# A helical minibinder against the copper resistance protein CopZ

The starting design was an 84-residue minibinder that laid its second and third helices against CopZ, a copper resistance protein from an unclassified Nitrospinota bacterium.

Target sequence: MAEIVLKIKGMSCQHCVVSISKALKDLKGVKDVKVSLEKGSAEVNYDDKLVTKTQMSEAVADAGYTVIN

Starting binder: SIIEEMERIFRRVIKDREKAEKFIKSFREFVEGMKAKGKHDESDDELKEYMEIFLEQNEKEFEVELEDDDKDELKSKFVKLIRN

Co-folded model of the target and the binder:
């Protein structure tokens, strides 16, 4: 199991938090997501055999937000 | 009103008054965002999933644990709130 912190541009409201959380949780291999509006970040616990950072970044982009790290 | 009922539930189930008010503020912002994005046309199950995720993320943020029965009540009322 791996952990990553995604820095996310454009996260400004509670709907953003829920949307980003859903987009990441829907990926196969993502185990847990903690989104912080205050920090502008998502902490993701995942199986690195099943999901990549690129897939997580694409999921966040599809939700309308941008991963910047 | 349904939103006032839900706010009373939050105040009842979250013992720390400051945390309850932060949770309620986040909830009002969440409801406004759902309506602005046109999510009110989603199925009941999808609306309950959005509410489940809202509750989980704010439990983590404010270090609050809600009981399953309370979450079920809040999810059901949320569907009614969004539909009206």
């Amino acid at each position: 199991m791996a952990e990553i912190v995604l820095k996310i541009k454009g996260m400004s409201c509670q709907h953003c938090v829920v949307s980003i959380s859903k987009a990441l949780k829907d990926l196969k291999g993502v185990k847990d997501v903690k989104v912080s509006l205050e920090k502008g970040s998502a902490e993701v616990n995942y199986d690195d055999k099943l999901v990549t950072k690129t897939q997580m970044s694409e999921a966040v982009a599809d939700a309308g937000y941008t991963v910047i790290n | 009103s349904i939103i006032e009922e839900m706010e009373r539930i939050f105040r009842r189930v979250i013992k720390d008054r400051e945390k309850a008010e932060k949770f309620i503020k986040s909830f009002r912002e969440f409801v406004e965002g759902m309506k602005a994005k046109g999510k009110h046309d989603e199925s009941d199950d999808e609306l309950k999933e959005y509410m489940e995720i809202f509750l989980e993320q704010n439990e983590k943020e404010f270090e609050v644990e809600l009981e399953d029965d309370d979450k079920d009540e809040l999810k059901s009322k949320f569907v009614k709130l969004i539909r009206n």

Every structure here was computed, and every judgment of binding was drawn from those models, with nothing measured.

The binder's Phe30, Tyr50, Ile53 and Phe54 surrounded Val18 on a target helix. Its second helix covered the target's Gln14 and His15, while its third ran past the target's Lys22 and Lys25 to a neighboring strand. Each round mutated the best binder so far, called the template.

## The polar rim and the helix faces

Round 1 made E56A/N58L/K60R in the third helix. Glu56 had formed a salt bridge with target Lys25, Asn58 a hydrogen bond with target Gln14, and Lys60 a salt bridge with target Asp32 while resting on Lys34. Here the mutations lowered predicted binding and were dropped. All three polar links disappeared, as did binder Gln57's hydrogen bond to the target's Val33 backbone. Their combined loss probably explained the decline.

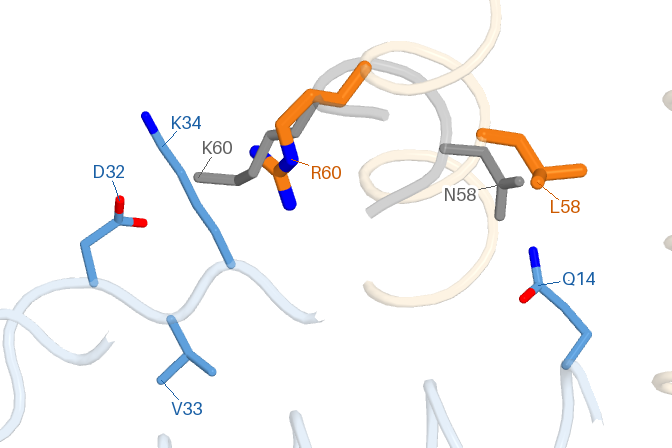
K60R and N58L near target Gln14, Asp32, Val33 and Lys34, with old side chains gray, new ones orange and target residues blue. In every panel, a dashed line is a polar contact in that particular model; the description keeps to bonds found in a majority of the models.

Round 2 introduced E29R/M34R/E49R. Glu29 had touched target Gln14, Met34 had touched target His15, and Glu49 had paired with target Lys22, close to the like-charged Asp26. With these arginines in place, the modelled target was engaged far worse than by the template. No reliable pose emerged. Added positive charge may have suited this lysine-bearing helix poorly.

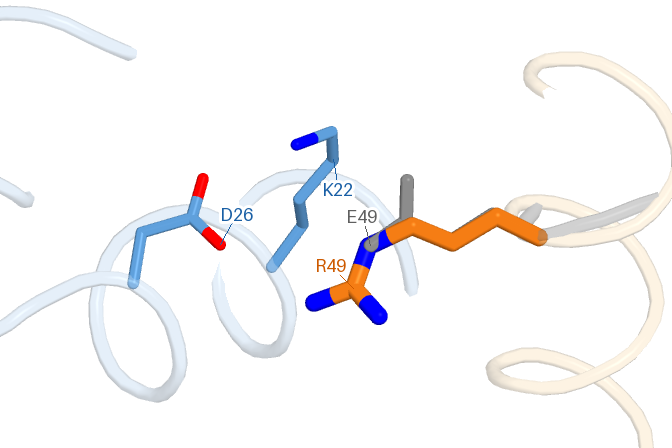
E49R, laid onto the template's pose, beside target Lys22 and Asp26.

Round 3 tried F30L/K37R/E56D. Phe30 had lain against target Gln14 and Val18, Lys37 against His15, and Glu56 had paired with Lys25. Our calculations indicated that the set was roughly neutral toward complex formation, and the template stayed. Leu30 kept the packing and reached target His15, to which Arg37 hydrogen-bonded. Asp56 only grazed target Lys25, and binder Met34 left His15, so gains and losses may have cancelled.

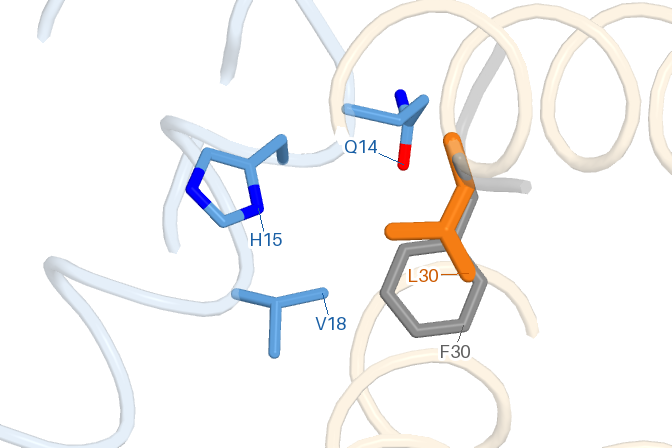
F30L beside target Gln14, His15 and Val18.

Round 4 combined S26M/K60R/E61L. Ser26 had touched target Gln14, Lys60 had met Asp32 and Lys34, and Glu61 had sat near the like-charged Glu38. Grafting these onto the template loosened its predicted grip. Met26 and Arg60 kept the old contacts, Arg60 adding a backbone hydrogen bond to target Val33, while Leu61 found no partner. As in round 1, binder Gln57 lost its hold on target Ser21 and Val33, suggesting that arginine at 60 unsettled it.

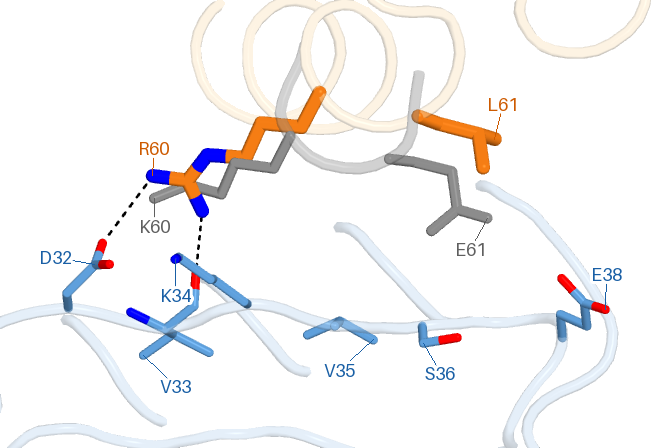
K60R and E61L beside target Asp32 through Ser36 and Glu38.

## The patch around target Val18

Round 5 made I53L/F54E/K60L. Ile53 and Phe54 had both covered target Val18, Ile53 also touching Lys22, and Lys60 had paired with target Asp32. The predicted effect on the binder's hold was a severe loosening. The complex could not be modelled with confidence. A carboxylate against valine, costly to strip of water, was a plausible cause.

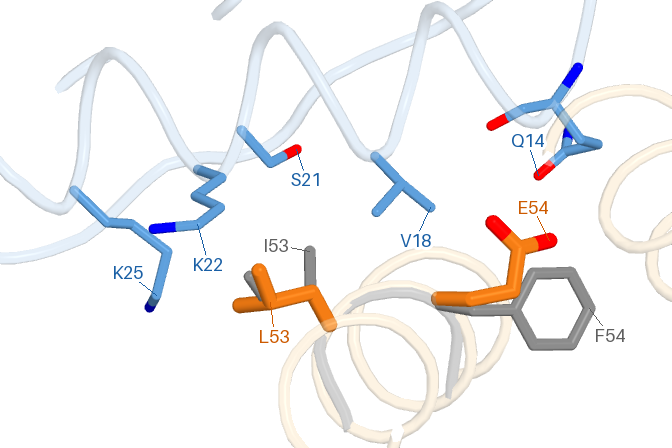
I53L and F54E, laid onto the template's pose, near target Gln14, Val18, Ser21, Lys22 and Lys25.

Round 6 tested F30R/F54K/E61D, replacing both phenylalanines on target Val18 and shortening the acid near target Glu38. Upon these mutations, the complex was predicted to form far less readily. Its pose was again uncertain, probably because two charges now occupied a nonpolar patch.

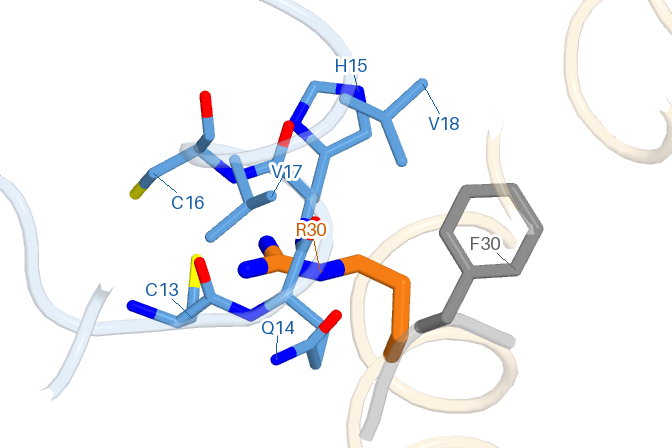
F30R, laid onto the template's pose, beside target Cys13 through Val18.

## The two ends of the interface

Round 7 brought S26N/E29D/K60Y. Ser26 and Glu29 had rested on target Gln14, and Lys60 on target Asp32 and Lys34. Here predicted binding rose sharply, and the variant became the template. Asn26 stayed on Gln14, while Asp29 packed against target Cys13 and Gln14 and hydrogen-bonded to the latter's backbone. Tyr60 hydrogen-bonded to Asp32 and lay on Lys34, and binder Gln57 gained a hydrogen bond to target Ser21. Both ends seemed better anchored, although the credit could not be divided.

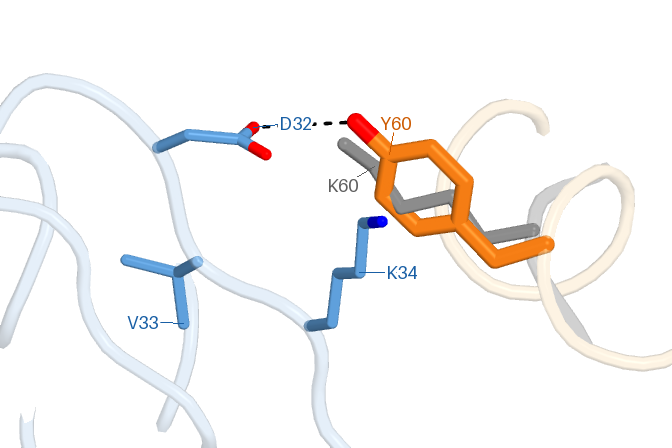
K60Y beside target Asp32, Val33 and Lys34.

## Positions away from the target

Round 8 made E5K/I82L/N84Q, in the first helix, fourth helix and tail, none in steady contact with the target. With these in place, the modelled target was engaged far worse than by the template. The new residues made no steady contact either, yet binder Asp29 lost its packing and Tyr60 its hydrogen bond. The contacts did not explain this distant effect.

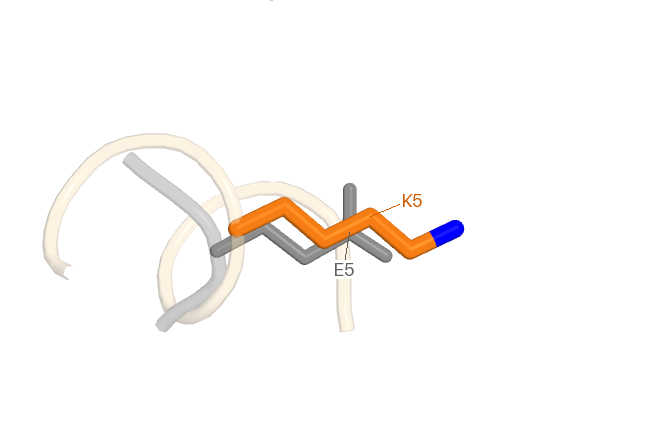
E5K, with no target residue close enough to be drawn.

Round 9 tried R17K/H40K/L66I, in the second helix and two loops, likewise without steady target contacts. Our calculations indicated little effect on complex formation, and the template was retained. The replacements also stayed clear of the target, presumably leaving the interface undisturbed.

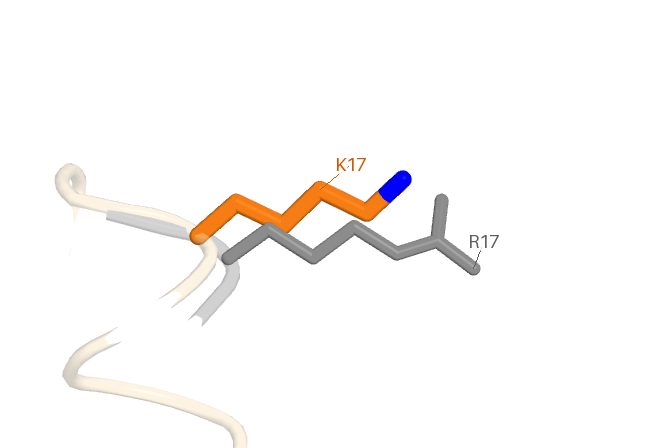
R17K, with no target residue near enough to appear.

## The central contacts and their neighbors

Round 10 introduced E46Q/I53L/F54Y. Glu46 had brushed target Lys22, Ile53 had packed against Val18 and Lys22, and Phe54 against Gln14 and Val18. Grafting these onto the template greatly loosened its predicted grip. Gln46 still brushed Lys22 and Leu53 additionally reached target Lys25, but Tyr54 scarcely met its partners. Binder Glu61 gained a hydrogen bond to target Ser36, while Tyr60 lost its own to Asp32. The added hydroxyl at 54 may have fitted poorly, though Leu53 could have contributed.

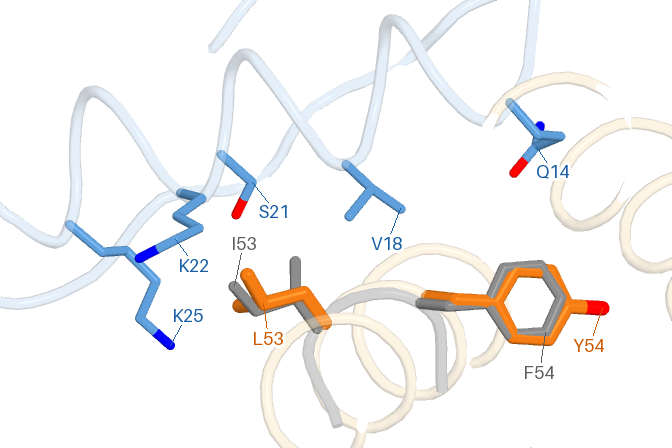
I53L and F54Y near target Gln14, Val18, Ser21, Lys22 and Lys25.

Round 11 made E46K/E56H/Q57W. Glu46 had lain near target Lys22 and Glu56 had paired with Lys25. Gln57 had touched target Val17 and hydrogen-bonded to Ser21 and the backbone of Val33 and Val35. The computed hold became far looser. Lys46 faced a like charge, His56 lost contact, and binder Tyr60 lost its hydrogen bond. Trp57 packed against target Gln14, Val17 and Leu37 but kept only the Val35 bond, so bulk apparently could not replace the polar network.

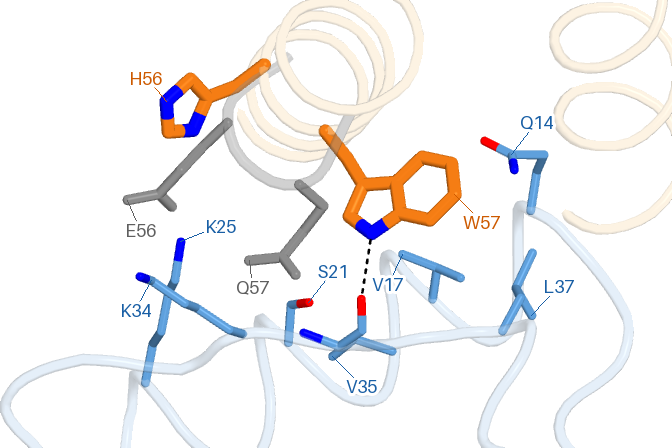
Q57W and E56H near target Gln14, Val17, Ser21, Lys25, Lys34, Val35 and Leu37.

Round 12 tested F30H/E56D/E61I, at residues that had respectively faced target Gln14 and Val18, Lys25, and Glu38. Upon these mutations, the modelled complex formed far less readily. No dependable pose was found. Since E56D had been tolerated in round 3, a polar histidine against Val18 was the likelier cause, though Ile61 was not excluded.

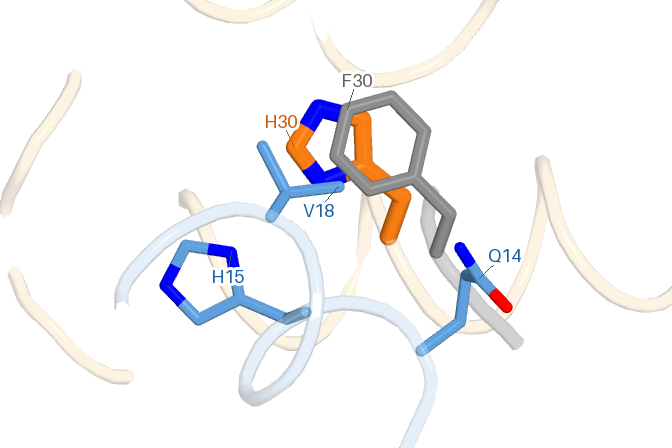
F30H beside target Gln14, His15 and Val18.

Round 13 combined E46Y/Y50D/F54L. Glu46 had grazed target Lys22, Tyr50 had covered Val18 and Lys22, and Phe54 had covered Gln14 and Val18. Here predicted binding held about steady, and the template stayed. Tyr46 remained marginal, Leu54 preserved the packing, and Asp50 kept touching Val18 while forming a salt bridge with Lys22. Position 50 apparently tolerated a charge that had a partner, and position 54 needed no ring.

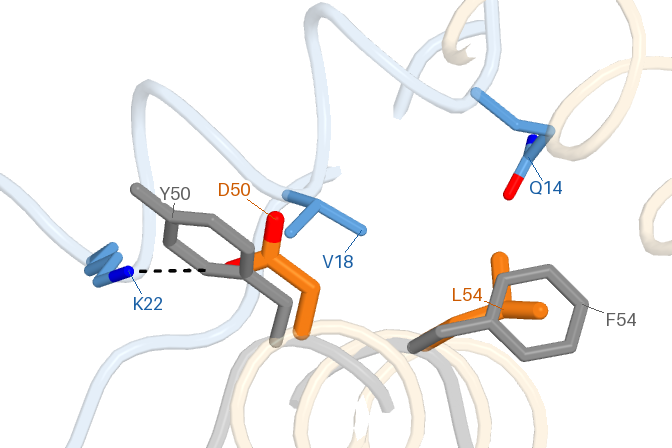
Y50D and F54L beside target Gln14, Val18 and Lys22.

Round 14 made N26T/G33S/I53E. Asn26 had touched target Gln14, Gly33 had just reached His15, and Ile53 had packed against Val18 and Lys22. With these in place, the target was predicted to be engaged far worse. The pose was unresolved. Despite nearby lysines, Glu53 probably could not replace a nonpolar contact, and Ser33 may have crowded target His15.

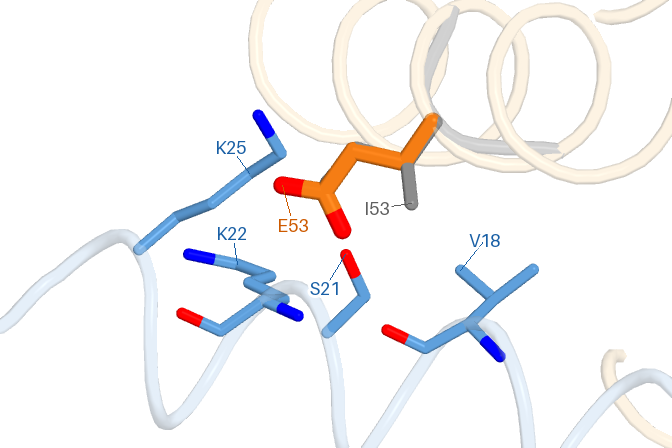
I53E, laid onto the template's pose, near target Val18, Ser21, Lys22 and Lys25.

## The strand edge and the flanking contacts

Round 15 introduced K35R/E42R/E61K. Lys35 and Glu42 had made no steady target contact, and Glu61 had sat near target Glu38. Our calculations indicated that the set favored complex formation, and it became the template. Neither arginine engaged the target, but Lys61 formed a salt bridge with Glu38. Turning repulsion into attraction was the likely benefit, though it was not tested alone.

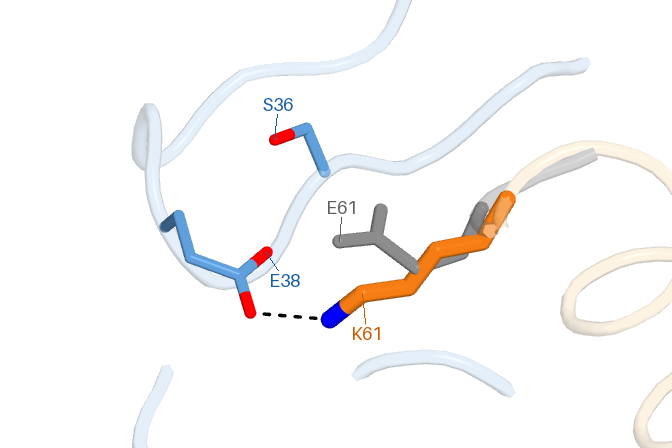
E61K beside target Ser36 and Glu38.

Round 16 tried D29S/E56N/Y60D. Asp29 had held target Cys13 and Gln14, Glu56 had paired with Lys25, and Tyr60 had met Asp32 and Lys34. Grafting these onto the template severely weakened its predicted grip. No trustworthy pose remained. Both ends were probably compromised, with Asp60 also bringing a like charge toward target Asp32.

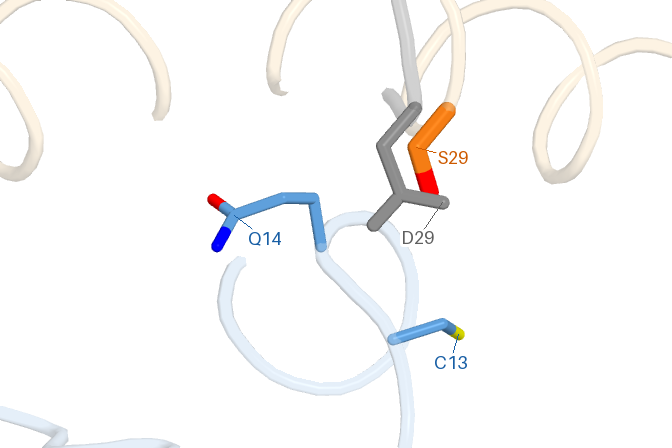
D29S beside target Cys13 and Gln14.

Round 17 made K39R/Y50S/Q57E. Loop residue Lys39 had no steady partner, Tyr50 had covered target Val18 and Lys22, and Gln57 had bonded to the target's Ser21 and strand backbone. The predicted hold was far looser. The binder could not be confidently placed. Glutamate lacks glutamine's hydrogen-bond donor, and Ser50 could offer neither tyrosine's bulk nor aspartate's charge, so either may have mattered.

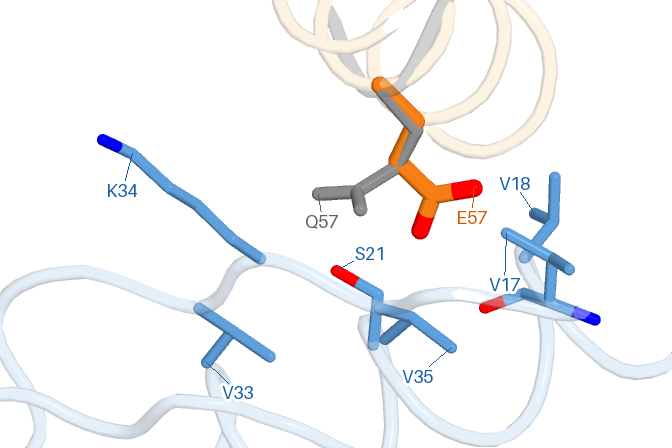
Q57E, laid onto the template's pose, near target Val17, Val18, Ser21, Val33, Lys34 and Val35.

## What CopZ asks of a binder

The best design came from round 15 and carried S26N/E29D/K35R/E42R/K60Y/E61K. It was predicted to bind far better than the start, with a confidently modelled interface.

Final binder: SIIEEMERIFRRVIKDREKAEKFIKNFRDFVEGMRAKGKHDRSDDELKEYMEIFLEQNEYKFEVELEDDDKDELKSKFVKLIRN

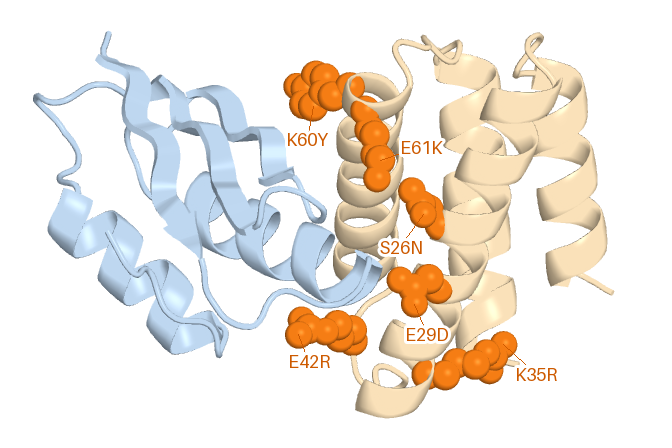
The final complex, with the target pale blue, the binder pale orange and side chains differing from the start as orange spheres.

The predictions favored a nonpolar center over target Val18, with phenylalanine or leucine at binder positions 30 and 54 and isoleucine at 53. Around it they favored Asp29 at the target's Gln14 backbone, Gln57 bonding to the target's Ser21 and strand, and Tyr60 spanning target Asp32 and Lys34. The preferred rim matched charges, with binder Glu49 and Glu56 facing target Lys22 and Lys25, and Lys61 facing target Glu38. Position 50 accepted tyrosine or aspartate.

Because mutations always came in groups, single preferences remained inferences. The models argued against polar or charged side chains at 30, 53 and 54, replacing Gln57, arginine at 60, and positive charges facing the target's lysines. They also warned against assuming that mutations far from the interface were harmless.